Ranking nanobody variants against a Poribacteria anti-sigma factor antagonist

The target is the anti-sigma factor antagonist from Poribacteria bacterium: MQVNVRHKGNITILDIEGKVIGADALALKSIIDQQIEAANNEAEQEEKLNLILNMERVQMMDSSGLGVLVASYTTIRRNDGRVVLLNLGGNIRSLIVMAKLMTIFDCYNTEAEAIGHFL

The starting nanobody, numbered sequentially like the target, is: QLQLVESGGGLVQAGGSMRLSCAASGSDDLYIMGWHRQAPGKQRELVAAILLAYTEYDDSVKGRFTISRDNTKNTVYLQMNSLKVEDTAVYYCARTEITKGGEKEYWGQGTQVTVSS

Here is the predicted structure of the unmutated complex.
Amino acid sequence: MQVNVRHKGNITILDIEGKVIGADALALKSIIDQQIEAANNEAEQEEKLNLILNMERVQMMDSSGLGVLVASYTTIRRNDGRVVLLNLGGNIRSLIVMAKLMTIFDCYNTEAEAIGHFL
Amino acid sequence: QLQLVESGGGLVQAGGSMRLSCAASGSDDLYIMGWHRQAPGKQRELVAAILLAYTEYDDSVKGRFTISRDNTKNTVYLQMNSLKVEDTAVYYCARTEITKGGEKEYWGQGTQVTVSS
Repeated sequence: MQVNVRHKGNITILDIEGKVIGADALALKSIIDQQIEAANNEAEQEEKLNLILNMERVQMMDSSGLGVLVASYTTIRRNDGRVVLLNLGGNIRSLIVMAKLMTIFDCYNTEAEAIGHFL
Repeated sequence: QLQLVESGGGLVQAGGSMRLSCAASGSDDLYIMGWHRQAPGKQRELVAAILLAYTEYDDSVKGRFTISRDNTKNTVYLQMNSLKVEDTAVYYCARTEITKGGEKEYWGQGTQVTVSS
């Protein structure tokens, strides 16, 4: 699993690539927690994280990966941040629907639409 | 009406093992299950939580305690091994239901765990 961190204004984008399973799910959680910590340490601006998880290149997720998404959602919201999903593939979308994650996540098909969530 | 019923507490010698159970009456919402404990004169603290297959533990119990669940029985377990006197507390089962509107917490009545030397 690889994660690329991008910034567009006050929005953080994680481009997630590969398999989000087992230990890699924990690694993803750690990366997200680092973004929360970085946002909380911004002394000059709002300390709210605006996060896009770009799922376009996610090939596989297990129950640990799905659990990390929900745990990250709760941590972000408790820190007054927001998180949305971008570019769910067909197989990953099916997992997310079956695990009831669509009840808490907004999902978008383009980066521009996802960025629009925060405007 | 959601009800959380803890069982399995009691008296155990240091170094021993115990398993706590928490049965819940139905809910279809997305939720976290967890165990908290409160020792005399202390604040209630998180011990372990489970969300799908993702688990978290307080550092003081890592390697000794294991949280698990049986979705067919709506039951969450806390296996406690290598128990220490400092594990003595009332243990509470908690359920946190998660929606876009926020979080709602439900608590059991608690079960006493006493670890003797």

All structures and binding outcomes here are computed predictions, not measurements.

Round 1 tries D28→T/L51→R/E103→K on the binder. D28 hydrogen bonds through its backbone to target K100, L51 rests against target V70 and A71, and E103 forms a salt bridge with target R78. The predicted effect is strongly negative, and no reliable pose emerges. A charge on a nonpolar patch and a lysine facing an arginine are both plausible causes.

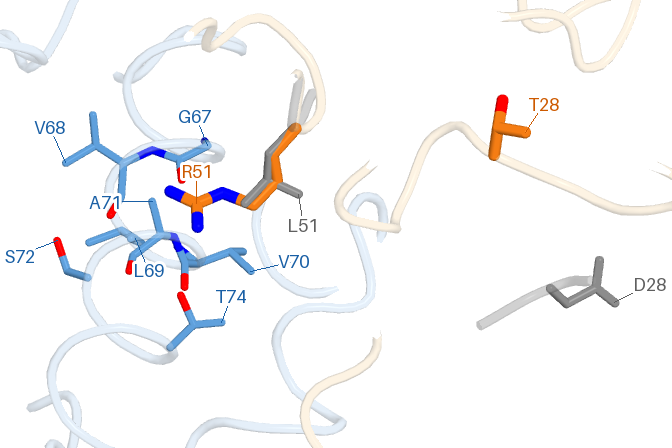
L51→R and D28→T laid onto the earlier pose near target G67, V70 and A71, with old side chains gray, new ones orange and target residues blue. The close-ups each come from a single predicted structure, whose polar contacts are dashed; a bond that most other predictions lack is treated as absent in the text.

Round 2 makes L52→F in CDR2, where leucine touches target L66 and G67. This is predicted to strengthen binding and becomes the current lead. Phenylalanine keeps those contacts and adds target S63, A99 and L101, so the ring probably fills a largely nonpolar surface better.

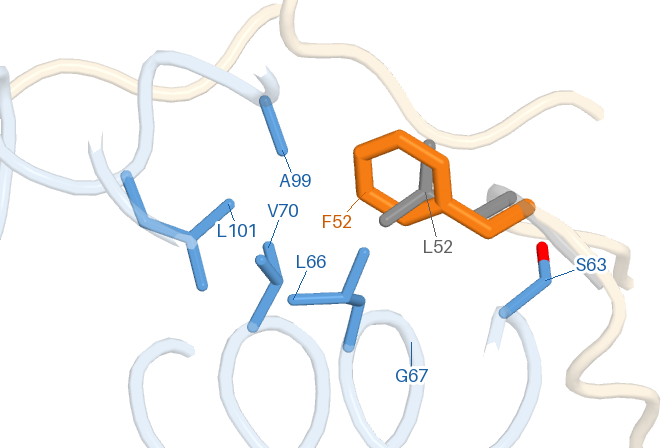
L52→F with target S63, L66, G67, A99 and L101.

Round 3 tests L30→V in CDR1, where leucine lies against target V70 and I104. The rank hardly moves, and the lead stays. Valine trades target I104 for K100 and L101, apparently an even exchange.

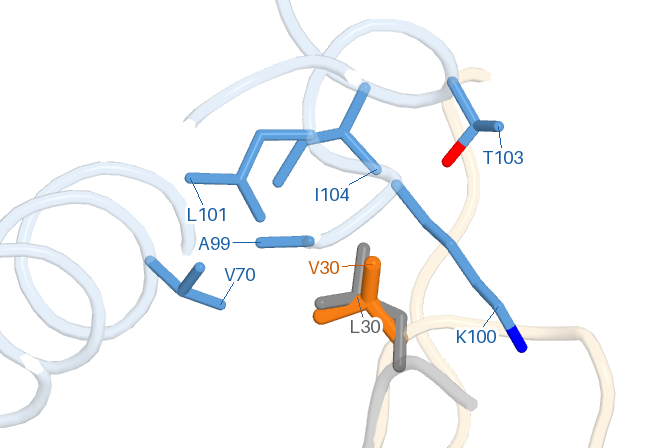
L30→V with target V70, K100, L101 and I104.

Round 4 pairs L30→W/K100→I. L30 touches target V70 and I104, while binder K100, in CDR3, lies along target T103 and I104 and pairs with D106. The variant ranks far lower and cannot be placed reliably. Crowding by tryptophan, loss of the salt bridge, or both could be responsible.

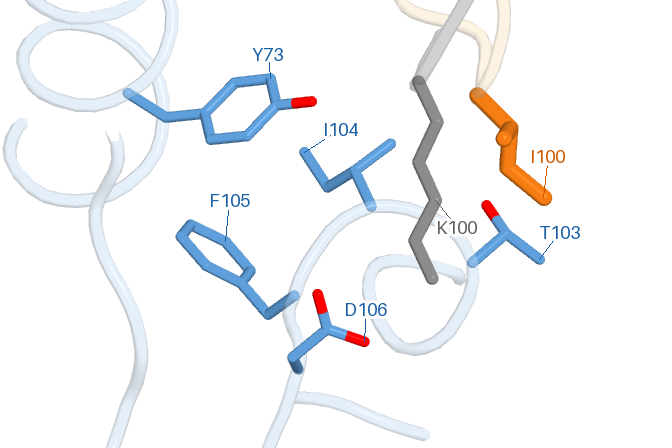
Binder K100→I with target T103, I104 and D106.

Round 5 tries D29→L/L51→M. D29 only grazes target K100, and L51 now sits against target G67 and V70. The predicted effect is positive, and both changes carry forward. Methionine contacts target G67 and A71, binder F52 gains target V70, and L29 finds no steady partner. Repacking along the target helix may help, but neither change is isolated.

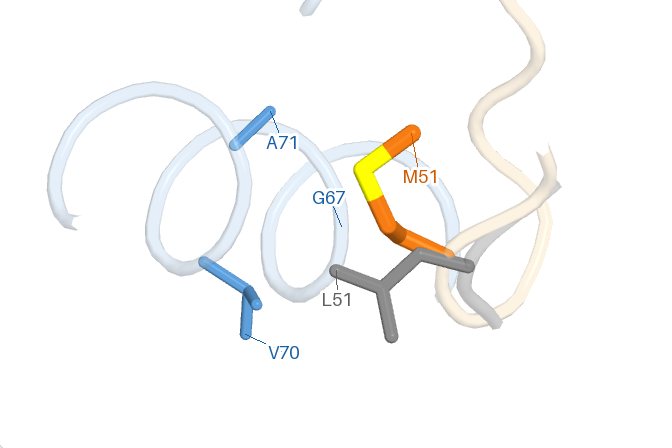
L51→M with target G67, V70 and A71.

Round 6 combines D28→S/L30→V/M51→V. D28 has its backbone bond to target K100, L30 touches target V70, L101 and I104, and M51 meets target G67 and A71. The variant ranks higher and becomes the current lead. S28 loses the bond, V30 adds target K100, V51 contacts target G67 and V70, and binder I98 gains target I104. Smaller side chains may let the loops settle together, though valine at 30 made little difference alone.

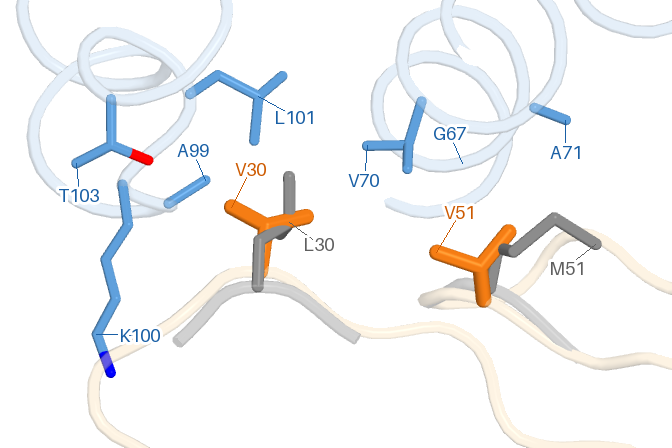
L30→V and M51→V with target G67, V70, K100 and L101.

Round 7 makes V51→S/I98→F. V51 covers target G67 and V70, and I98 touches target Y73, T74 and I104. The pair is predicted to weaken binding greatly and is dropped. Serine bonds to the backbone of target G67 but loses V70, phenylalanine trades target T74 for V70, and binder K100 stops packing against target T103 and I104. Lost nonpolar contact and a disturbed CDR3 may both contribute.

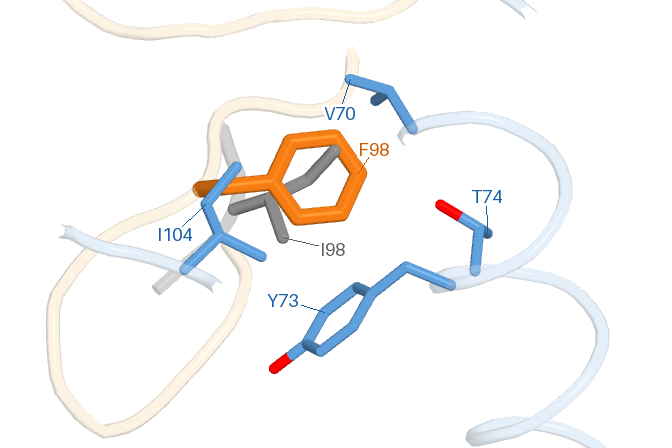
I98→F with target V70, Y73, T74 and I104.

Round 8 tests F52→L/A53→G/K100→R. F52 spans target S63, L66, G67, V70, A99 and L101, A53 bonds through its backbone to target S63, and binder K100 engages target R77, T103, I104 and D106. The predicted effect is neutral, so the lead stays. Leucine keeps only target L66 and G67, while glycine adds a bond to target S64. Arginine retains the salt bridge and bonds to the backbone of target M102 and F105. Gains may be offsetting losses.

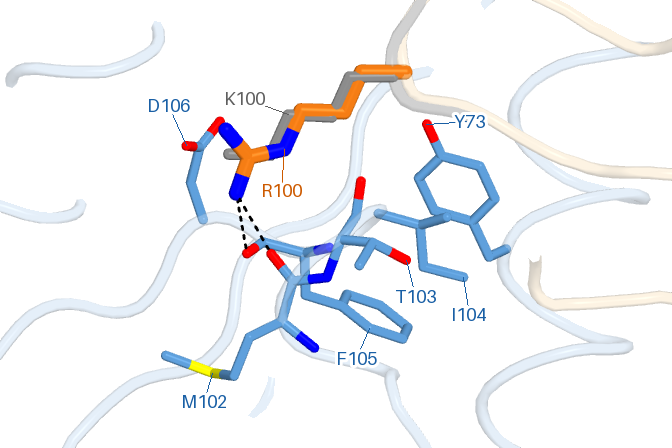
Binder K100→R with target M102, F105 and D106.

Round 9 tries F52→L/A53→G/I98→F, altering the same CDR2 contacts plus the isoleucine against target Y73, T74 and I104. It ranks lower than the current lead. L52 and G53 behave as before, and F98 touches only target T74. The ring probably fits less well than isoleucine, although this variant also lacks the previous round's arginine.

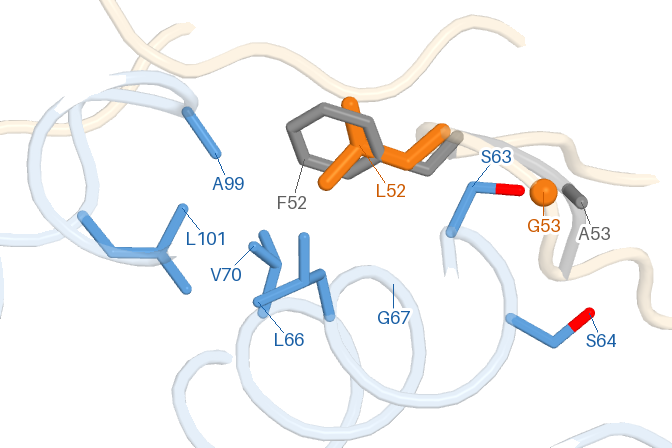
F52→L and A53→G with target S63, S64, L66 and G67.

Round 10 makes L29→E/V30→F/K100→N. L29 brushes target K100, V30 nestles among target V70, K100, L101 and I104, and binder K100 pairs with target D106. The predicted effect is strongly negative. F30 keeps only target K100, while E29 and N100 merely graze target S63 and T103, respectively. Poorer packing and the missing salt bridge are the likely costs.

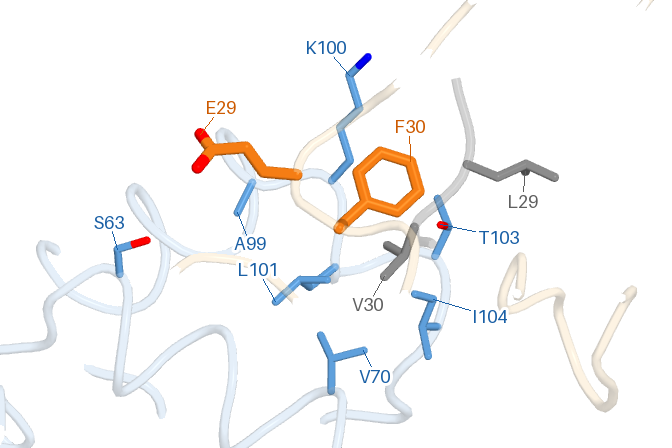
V30→F and L29→E with target S63, V70, K100 and L101.

Round 11 tests V30→Y alone, at the site bounded by target V70, K100, L101 and I104. It is predicted to weaken binding. Tyrosine touches only target A99 and K100, and binder S27 loses its backbone bond to that lysine. The site seems too tight for an aromatic ring.

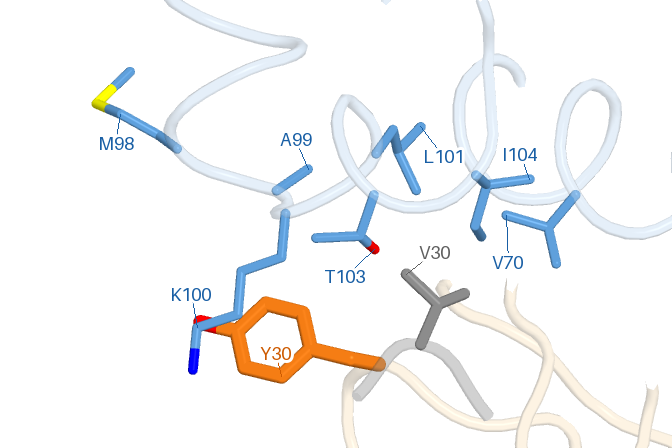
V30→Y with target V70, A99, K100 and I104.

Round 12 introduces T96→Y in CDR3, where threonine lightly touches target R78. The variant ranks lower. Tyrosine makes similarly slight contact, the bond to target K100 shifts from binder S27 to S28, and binder T99 gains a backbone bond to target Y73. These contacts do not explain the drop.

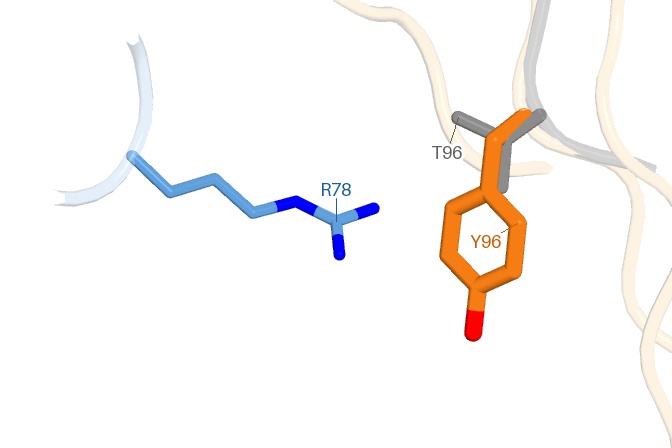
T96→Y with target R78.

Round 13 tries A53→S, where alanine rests on target S63 and bonds to it through the backbone. Predicted binding is about the same, and the lead stays. Serine adds another hydrogen bond to target S63, which perhaps only replaces one with water.

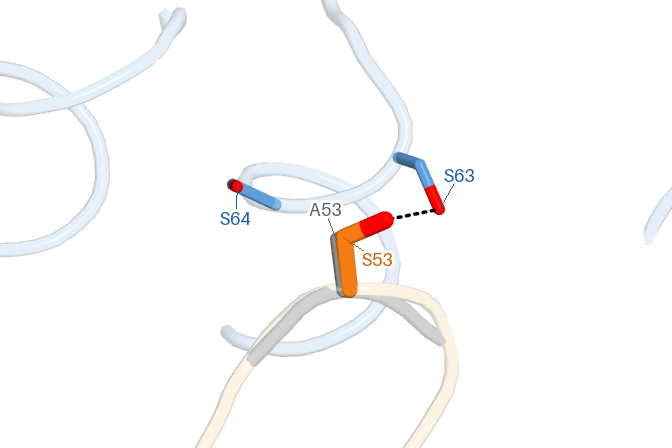
A53→S with target S63 and S64.

Round 14 combines L29→G/Y31→F/A53→G. L29 skims target K100, Y31 has no steady partner, and A53 holds target S63. The variant ranks level with the current lead and is not kept. G29 and F31 remain peripheral, and G53 preserves the bond between backbones, which probably matters more than its side chain.

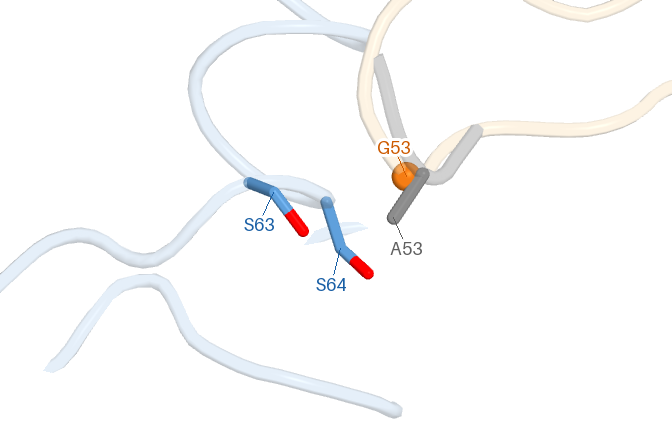
A53→G with target S63 and S64.

Round 15 makes V51→A, opposite target G67 and V70. The predicted effect is negligible, and valine stays. Alanine keeps both contacts, suggesting that a small nonpolar group is enough here.

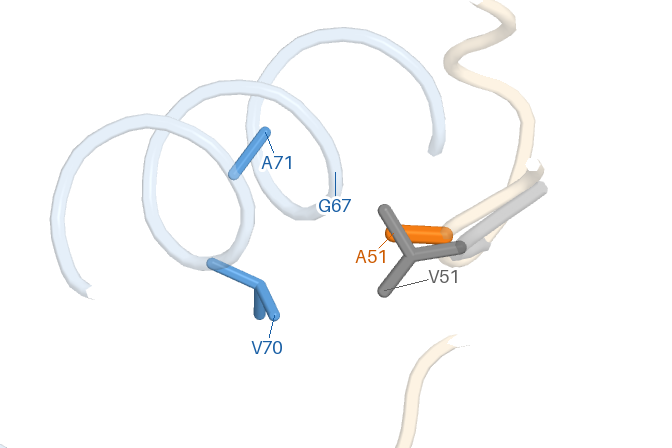
V51→A with target G67, V70 and A71.

Round 16 tests V30→D/V51→H. Both valines touch target V70, with V30 also against target K100, L101 and I104, and V51 against target G67. The variant ranks far lower. Aspartate makes no steady contact, histidine trades target V70 for A71, and binder I98 loses target T74. This nonpolar patch probably cannot repay the cost of stripping water from polar groups.

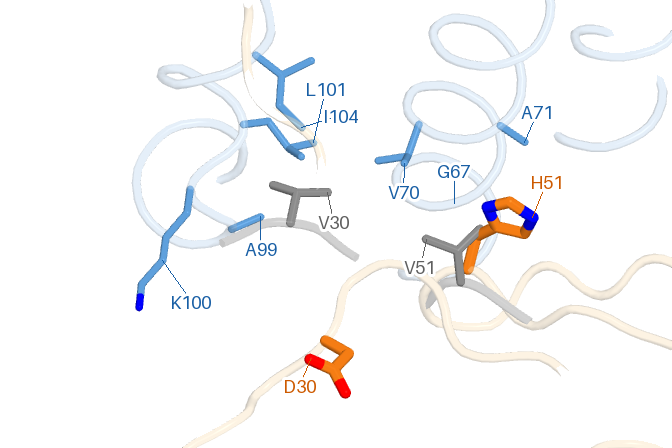
V51→H and V30→D with target G67, V70, A71 and L101.

Round 17 isolates binder K100→R, where lysine engages target R77, T103, I104 and D106. The rank is essentially unchanged, so lysine stays. Arginine keeps the salt bridge and bonds to the backbone of target M102 and F105, but loses packing against T103. The shared positive charge is likely what counts.

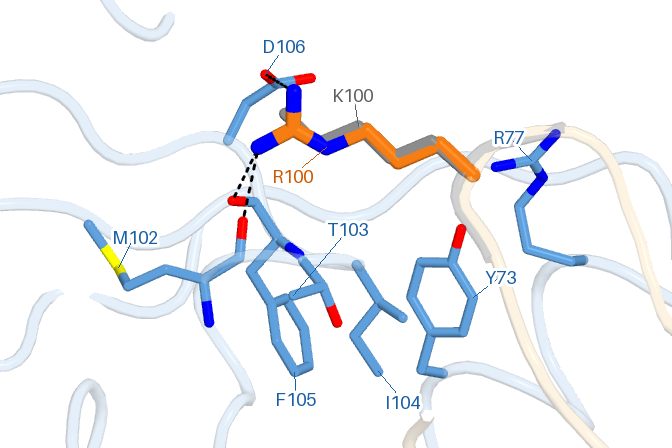
Binder K100→R with target R77, M102, F105 and D106.

Round 18 pairs F52→Y/K100→F. F52 covers the patch around target L66, A99 and L101, and binder K100 pairs with target D106. The predicted effect is negative. Tyrosine bonds to the backbone of target A99 but loses L101, while F100 only brushes target T103. The salt bridge to target D106 disappears, as does one between binder E56 and target K29, though binder E105 gains one with target R78. The lost lysine is a plausible cause, but the changes are not separated.

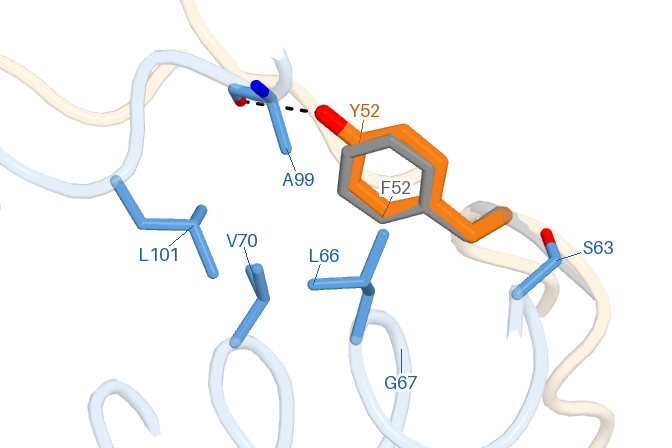
F52→Y with target S63, L66, A99 and L101.

The best design overall is the lead from round 6. It carries D28→S/D29→L/L30→V/L51→V/L52→F and ranks far higher than the start: QLQLVESGGGLVQAGGSMRLSCAASGSSLVYIMGWHRQAPGKQRELVAAIVFAYTEYDDSVKGRFTISRDNTKNTVYLQMNSLKVEDTAVYYCARTEITKGGEKEYWGQGTQVTVSS

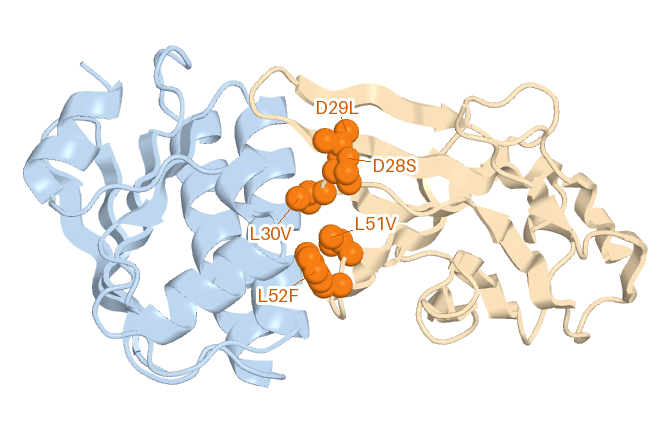
The final complex, with the target pale blue, the binder pale orange and side chains that differ from the start as orange spheres.

The predictions favor a binder that closely covers the nonpolar surface around target L66, G67, V70, L101 and I104. That means phenylalanine at binder position 52, the only change to rank higher on its own, with valine or leucine at 30, valine or alanine at 51, and isoleucine at 98. Binder I32, against target V70 and T74, and Y54, against target L26, K29, G67, V68 and A71, also carry the modelled interface but are never varied.

Around that core, the predictions favor lysine or arginine at binder 100, facing target D106, and a small residue at 53 whose backbone can bond to target S63. The best design also pairs binder E56 and E103 with target K29 and R78, respectively. Tyrosine at binder 30 or 96 ranks lower on its own. On the less direct evidence of combined changes, the predictions also argue against other aromatics or aspartate at 30, polar or charged residues at 51, phenylalanine at 98, and removing the positive charge at 100.